# Mutations in an antibody Fv against a stress-response A/B barrel protein

The target is a stress-response A/B barrel domain-containing protein from leotiomyceta.

Target sequence: MSDIEHIVLWPFKNTSDLEFAAQAIKSTVGKARHDGEPYVLSVKCGTTRPSPPVRSRGFNLASIIRFRTDDDRSYFVKEDPAHKELVGLVKDKLASDILVLDFIDGAVEHIPTTAC

Starting Fv, numbered sequentially along each chain: VH: EVQLVQSGAEVKKPGSSVKVSCKASGYTFIYSVMHWVRQAPGQGLEWIGEIEPGGGKTNYNQKFKDRATLTVDKSTSTAYMELSSLRSEDTAVYYCAQESQLTDFGGLLGIWGQGTLVTVSS VL: DIQMTQSPSSVSASVGDRVTITCKASQGISAQLAWYQQKPGKSPKLLIYAAGYRMSGVPSRFSDSGSGTDFTLTISSLQPEDFATYFCQQTYDDHPTFGGGTKVEIK

Backbone model:
């Protein structure tokens, strides 16, 4: 089974917070553990590069976290204390809701799986 | 700014169907999952199901799976809930609710419609 | 389905009182719990999510605690606008379920 790509698009209120947010995402995800063991395969994070800004629709930062399984992704978002710490660091800096997109590379299906 | 405006109250006979609408404004309709929840008079909240407007994917409470149908019209930013084979115990206020994406887990119901009273009586 | 058991079903209190409402899940749900306030004739309003994070504009007198199966909403000093019904909800699985509600009434 292919890895899961967990994309988050972030709409930060102030561009002065983007450096802090990018560092917080990488540092906090780097702390992620399940039963003492690392399980996140990779994290990528950076400011979006729109031209012009309207093409970004207000999403000025993007992150991609890769997981081996859907169980790992679910554990990260629902149970991992590192994730809860990250939410606390950024929740009041957002202008609106985030946009979350999960996909499996190469899986182009109407309904990817029923085991969510 | 975000608003969910539901259709008006309905009175139905047992065995009939009802279709409740929920028109969304103030956000990009296809970006957020829409939930439907009901509340019988003096009772708690009961989840009916959800629909992802972009692809039309649905997830239903097993209790309603055979009677409830959730649809969307993307061109009008409107969600619909249809409930068939109505019984007196289906008398309730029906809410649409937009899932808030405050985090990267789902199920948080941040914006609610005003509710639609459906009364089922003979 | 994850059952959410809420207690008490009602509480009679005065302005300034500390009010505590409990919610128990039938299985572990980590910190995946939200609290809603509903005033008569109105839609529910999300107050707190992820067992500790207040929505913007929610007063600090509202707090929650707990993890796993046992959760508590506390209103530290009840105000006139806080008389309402409160519901917990789990966000742990893909079938949201709610507690039965707790009505907070004027004594």
């Amino acid at each position: 089974m292919s890895d899961i790509e967990h994309i988050v698009l972030w709409p930060f209120k102030n561009t002065s917070d983007l450096e802090f947010a990018a560092q917080a995402i990488k540092s906090t995800v780097g702390k992620a553990r399940h039963d003492g063991e690392p399980y996140v395969l990779s994290v990528k994070c950076g400011t979006t590069r729109p031209s012009p800004p309207v093409r970004s629709r207000g999403f000025n930062l993007a992150s991609i976290i890769r997981f081996r399984t859907d169980d790992d992704r679910s554990y990260f978002v629902k149970e991992d204390p590192a994730h809860k710490e990250l939410v606390g660091l950024v929740k009041d800096k957002l202008a609106s809701d985030i946009l979350v997109l999960d996909f499996i590379d190469g899986a182009v299906e109407h309904i990817p799986t029923t085991a969510c | 700014e975000v608003q969910l405006v539901q259709s008006g109250a309905e009175v139905k006979k047992p065995g009939s169907s009802v279709k409740v609408s929920c028109k969304a404004s103030g956000y990009t309709f296809i970006y957020s999952v829409m939930h439907w929840v009901r509340q019988a008079p003096g009772q708690g909240l009961e989840w009916i199901g959800e629909i992802e407007p972009g692809g039309g994917k649905t997830n239903y409470n097993q209790k309603f799976k055979d009677r409830a149908t959730l649809t969307v019209d993307k061109s009008t930013s409107t969600a619909y809930m249809e409930l068939s084979s109505l019984r007196s115990e289906d008398t309730a206020v029906y809410y649409c609710a937009q899932e808030s994406q405050l985090t990267d887990f789902g199920g948080l119901l941040g914006i609610w419609g005003q509710g639609t009273l459906v009364t089922v009586s003979s | 389905d994850i059952q959410m058991t809420q207690s008490p079903s009602s509480v009679s209190a005065s302005v300034g009182d500390r009010v505590t409402i409990t919610c128990k899940a039938s299985q572990g749900i980590s910190a995946q719990l939200a609290w809603y306030q509903q005033k008569p004739g109105k839609s529910p309003k999300l107050l707190i999510y992820a067992a500790g994070y207040r929505m913007s504009g929610v007063p600090s007198r509202f707090s929650d605690s707990g993890s796993g199966t046992d959760f508590t909403l506390t209103i530290s000093s009840l105000q006139p606008e806080d008389f309402a019904t409160y519901f917990c909800q789990q966000t742990y699985d893909d079938h949201p379920t709610f507690g039965g509600g707790t009505k907070v009434e004027i004594k």

All structures and binding outcomes described here are computational predictions, not measurements.

## Heavy serine 100 to lysine, glutamine 101 to histidine and threonine 103 to tryptophan

The starting Fv is the first reference. In its CDR-H3, heavy Ser100 grazes target Asp97 and heavy Thr103 rests against target Val87. Heavy Gln101 contacts target Asp97, Ile98 and Val100, hydrogen-bonding through its backbone to the first two. Once these mutations are made, the predicted grip is looser than the reference's. No reliable pose emerges, and no single mutation can be blamed.

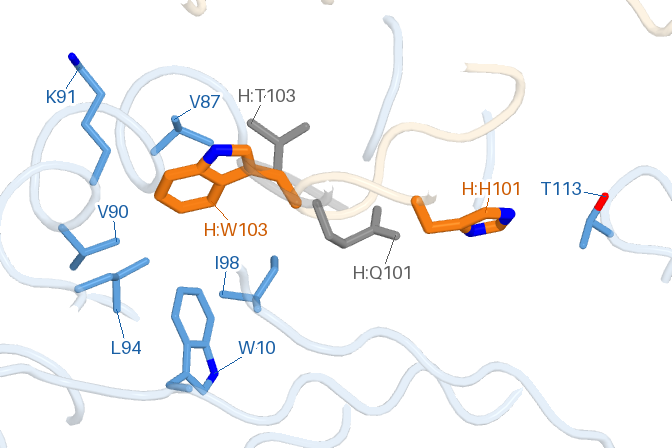
Heavy threonine 103 to tryptophan and glutamine 101 to histidine (old side chains gray, new orange), with target residues including Val87 and Ile98 in blue. Only one of the repeated predictions is pictured each time, with dashes for its possible hydrogen bonds; a bond that most other predictions lack is treated as absent in the text.

## Heavy aspartate 104 to tyrosine

Heavy Asp104, in CDR-H3, hydrogen-bonds to target His6 and His83 and contacts target Val77 and Val100. The computed effect of tyrosine is strongly detrimental. The candidate cannot be placed with confidence. A small carboxylate probably bridges the two histidines in a way that a bulky ring cannot.

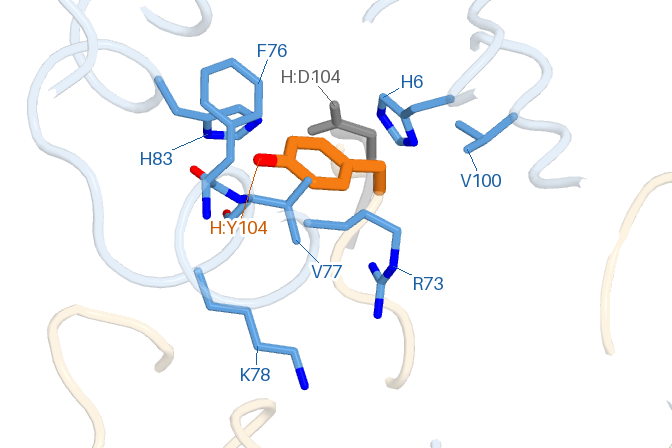
Heavy aspartate 104 to tyrosine, overlaid on the reference pose near target His6, Val77 and His83.

## Heavy aspartate 104 to isoleucine

The same histidine-bridging aspartate becomes a branched hydrocarbon. The predicted verdict is again a large loss, with no dependable pose. Since isoleucine is smaller than tyrosine, the missing polar bonds are a likelier shared cause than bulk alone.

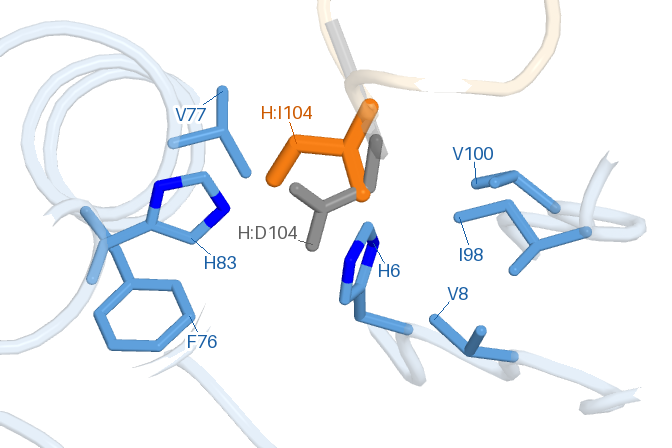
Heavy aspartate 104 to isoleucine, overlaid on the reference pose near target His6, His83 and Val100.

## Heavy leucine 102 to isoleucine

Heavy Leu102, in CDR-H3, only brushes target Asp97. With isoleucine installed, the Fv is modelled as a far superior binder and becomes the reference. Isoleucine touches that aspartate just as lightly, so contacts do not explain the gain. Branching near the backbone may steady the loop that presents heavy Asp104.

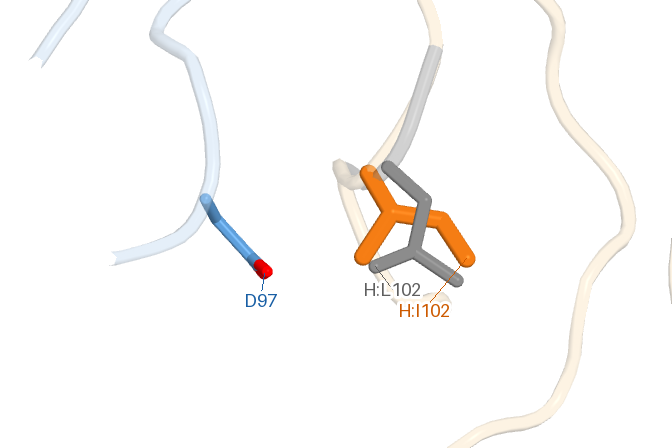
Heavy leucine 102 to isoleucine beside target Asp97.

## Light arginine 54 to leucine

Light Arg54, in CDR-L2, hydrogen-bonds through its backbone to target Lys91. The leucine candidate is expected to bind about as tightly as the reference, which is retained. The bond gives way to a glancing contact, suggesting that neither it nor the arginine's charge contributes much.

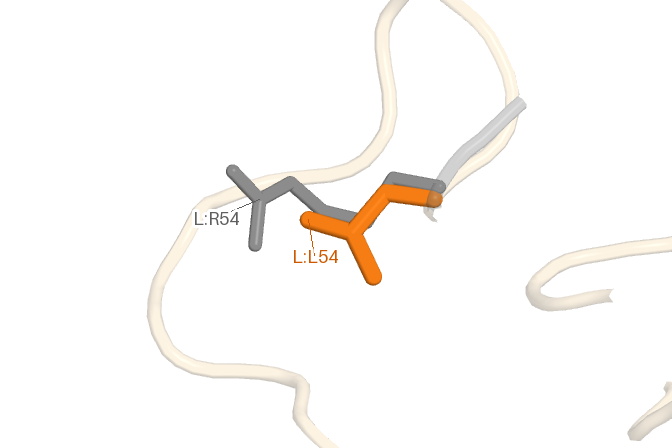
Light arginine 54 to leucine, with no target residue near enough to draw.

## Light threonine 91 to phenylalanine

Light Thr91, in CDR-L3, makes marginal contact with target Lys78. Once phenylalanine replaces it, the Fv is predicted to hold the target far more loosely. The binding geometry is uncertain. This position may lack room for a ring, which could displace neighbouring loops.

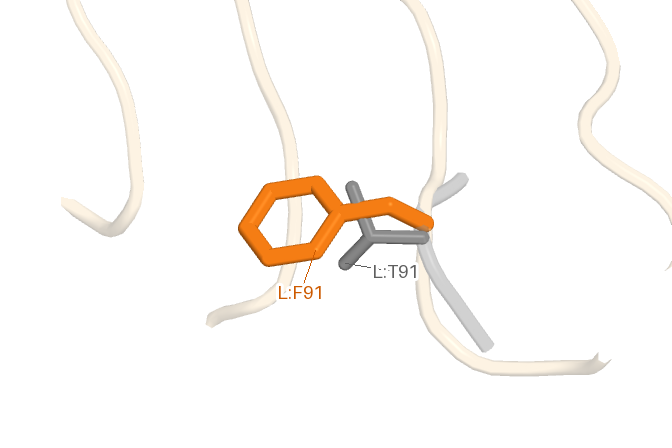
Light threonine 91 to phenylalanine, with no target residue within drawing range.

## Heavy isoleucine 102 to histidine; light arginine 54 to aspartate and tyrosine 92 to arginine

Heavy Ile102 grazes target Asp97, and the light Arg54 backbone bonds to target Lys91. Light Tyr92, in CDR-L3, lies against and hydrogen-bonds to target Glu79, while its backbone bonds to target Lys78. The modelled effect is strongly unfavorable, and the reference stands. No trustworthy pose results. Losing the isoleucine or the tyrosine could be costly, but the effects cannot be separated.

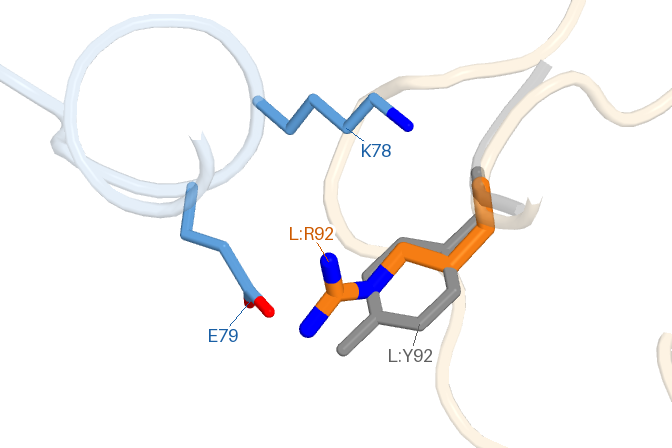
Light tyrosine 92 to arginine, overlaid on the reference pose beside target Lys78 and Glu79.

## Heavy glycine 55 to histidine and lysine 57 to valine; light aspartate 93 to arginine

In CDR-H2, heavy Gly55 skims target Ile111 and heavy Lys57 has no lasting target contact. Light Asp93, in CDR-L3, brushes target Lys78. The computed verdict is beneficial, and all three mutations enter the reference.

Heavy His55 now packs against target Ile111, heavy Val57 still lacks a steady partner, and light Arg93 remains marginal. Neighbouring light Asp94 gains a salt bridge to target Lys78. The added packing and charge pairing may help, although no mutation is tested alone.

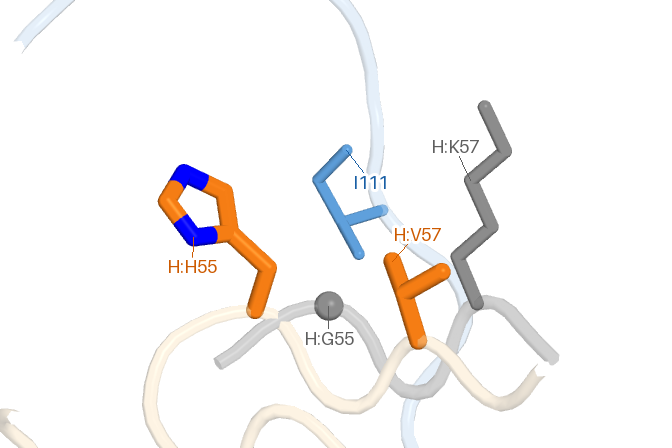
Heavy glycine 55 to histidine and lysine 57 to valine, with target Ile111.

## Heavy histidine 55 to serine; light glutamine 32 to asparagine and tyrosine 53 to leucine

Heavy His55 contacts target Ile111, and light Gln32, in CDR-L1, contacts target Lys78. Light Tyr53, in CDR-L2, lies along a target helix at Lys84, Val87, Gly88 and Lys91, hydrogen-bonding to the Lys84 backbone. With these mutations installed, the candidate is a far inferior binder in the prediction and is set aside.

Heavy Ser55 merely grazes target Thr113, and light Leu53 loses the hydrogen bond and the target Gly88 contact. The light Asp94 salt bridge disappears, as does packing between light Ala31 and target Lys84. New hydrogen bonds, including one from light Asn32 to the target Lys78 backbone, apparently fail to compensate.

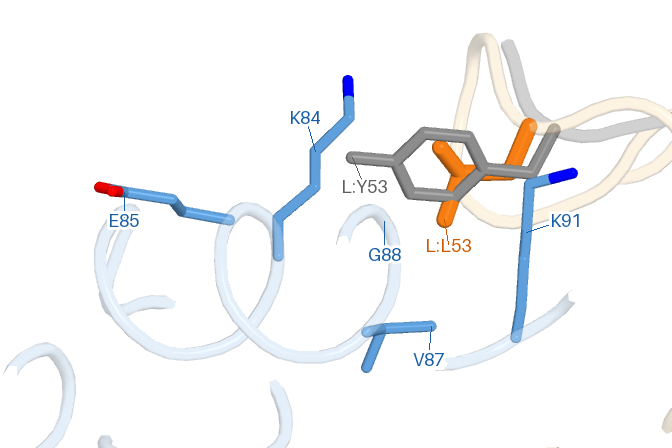
Light tyrosine 53 to leucine against target Lys84, Val87, Gly88 and Lys91.

## Light glutamine 32 to asparagine, tyrosine 53 to leucine and arginine 54 to leucine

In the reference, these residues respectively contact target Lys78, cover the helix around target Val87 and bond to target Lys91. One would expect this candidate to bind more weakly, so the reference is kept.

Light Asn32 again gains its hydrogen bond and light Leu54 keeps the backbone bond, but light Leu53 lacks tyrosine's bond and the light Asp94 salt bridge is lost. Removing the tyrosine plausibly hurts both this candidate and the previous one, while retaining heavy His55 may soften the loss here.

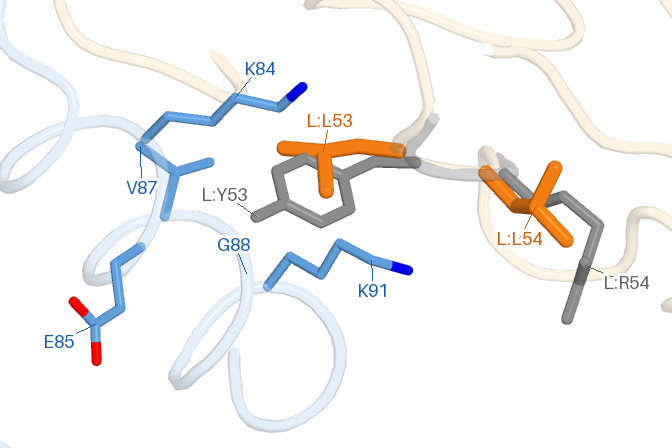
Light tyrosine 53 to leucine and arginine 54 to leucine, near target Lys84, Val87 and Lys91.

## Heavy aspartate 104 to threonine; light tyrosine 53 to valine and arginine 54 to leucine

Heavy Asp104 links target His6 and His83, while light Tyr53 and Arg54 engage the helix bearing target Lys91. Once all three are replaced, the computed grip is far looser than the reference's. No pose is well supported. Given the earlier single mutations, losing the carboxylate could suffice, although the tyrosine is also gone.

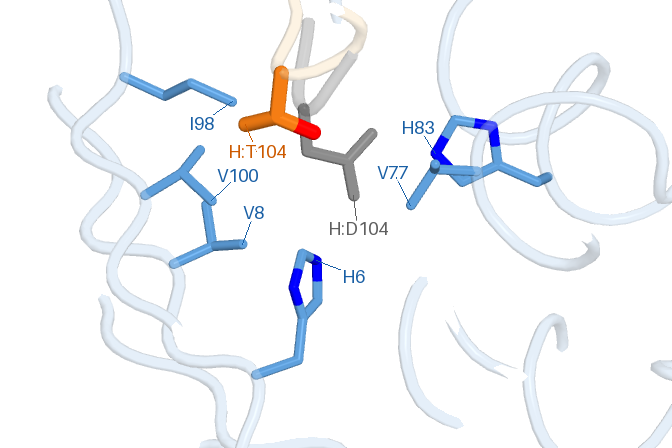
Heavy aspartate 104 to threonine, overlaid on the reference pose near target His6 and His83.

## Heavy serine 100 to asparagine and isoleucine 102 to glutamate; light threonine 91 to lysine

Both heavy residues graze target Asp97, heavy Ile102 also brushes target Ile98, and light Thr91 skims target Lys78. The predicted effect is severely detrimental, leaving the reference unchanged. Without a reliable pose, one can only suspect crowding or repulsion, since each new charge would lie near a like charge on the target.

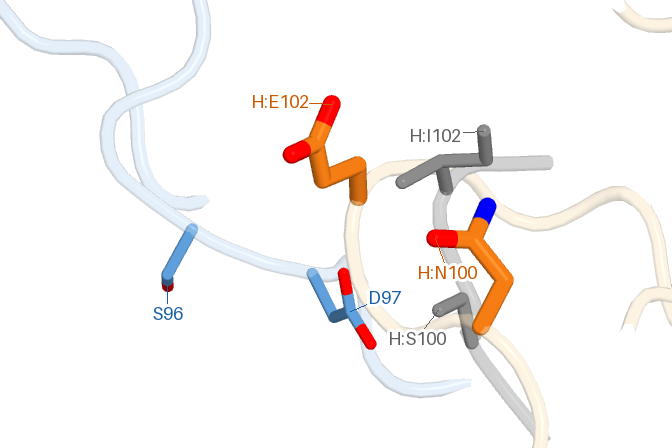
Heavy isoleucine 102 to glutamate and serine 100 to asparagine, overlaid on the reference pose beside target Ser96 and Asp97.

## Light alanine 51 to valine

Light Ala51, in CDR-L2, hydrogen-bonds through its backbone to target Lys84. The modelled verdict on valine is beneficial, and this candidate becomes the reference. The bond persists, while heavy His55 packing and the light Asp94 salt bridge are lost, so neither appears essential. The contacts leave the gain unexplained; valine may support the loop carrying light Tyr53.

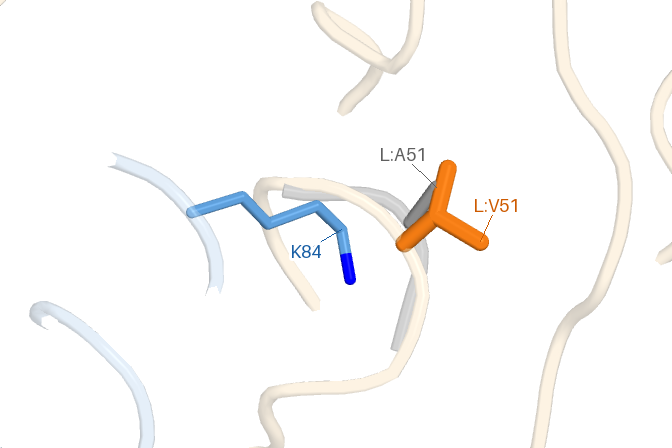
Light alanine 51 to valine beside target Lys84.

## Heavy glutamine 101 to phenylalanine

Heavy Gln101 rests against target Asp97, and its backbone bonds to that residue and to the target Ile98 backbone. With phenylalanine installed, the Fv is predicted to be an inferior binder, and the reference stays. These contacts all survive and so do not account for the loss. A flexible polar side chain may suit the acidic neighbour better than a ring.

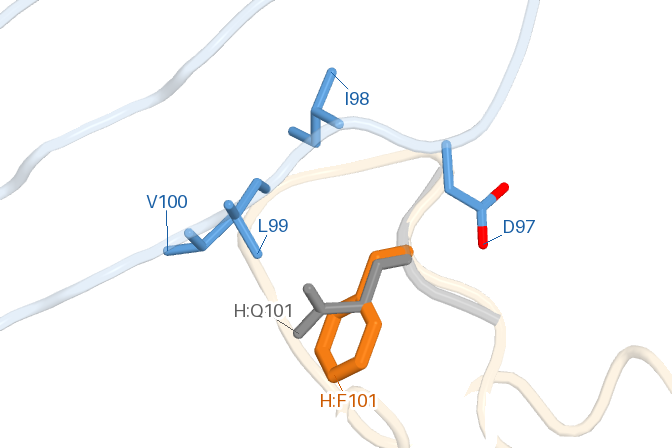
Heavy glutamine 101 to phenylalanine near target Asp97, Ile98 and Val100.

## Final design and target preferences

The best design carries heavy glycine 55 to histidine, lysine 57 to valine and leucine 102 to isoleucine, with light alanine 51 to valine and aspartate 93 to arginine. It is predicted to bind far better than the starting Fv, through a confidently modelled interface.

Final Fv: VH: EVQLVQSGAEVKKPGSSVKVSCKASGYTFIYSVMHWVRQAPGQGLEWIGEIEPGHGVTNYNQKFKDRATLTVDKSTSTAYMELSSLRSEDTAVYYCAQESQITDFGGLLGIWGQGTLVTVSS VL: DIQMTQSPSSVSASVGDRVTITCKASQGISAQLAWYQQKPGKSPKLLIYAVGYRMSGVPSRFSDSGSGTDFTLTISSLQPEDFATYFCQQTYRDHPTFGGGTKVEIK

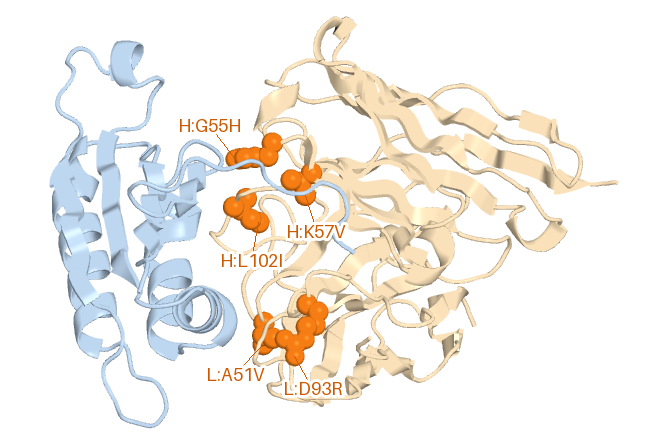
The final complex, with the target pale blue, the binder pale orange and side chains that differ from the start as orange spheres.

The predictions favor an aspartate at heavy 104 between target His6 and His83, flanked by heavy Thr103 and Phe105 against target Val87 and Val77, with glutamine at heavy 101 beside target Asp97. They also favor tyrosines, which both pack and hydrogen-bond, at light 53 along the target helix and light 92 against target Glu79, although these are changed only in combinations. Compact branched hydrophobic residues are preferred at two supporting positions, isoleucine at heavy 102 and valine at light 51, while light 54 tolerates leucine.

The predictions disfavor replacing heavy Asp104 or placing phenylalanine at heavy 101 or light 91. Less certainly, they also disfavor introducing like charges beside target Asp97 and Lys78 through heavy 102 and light 91.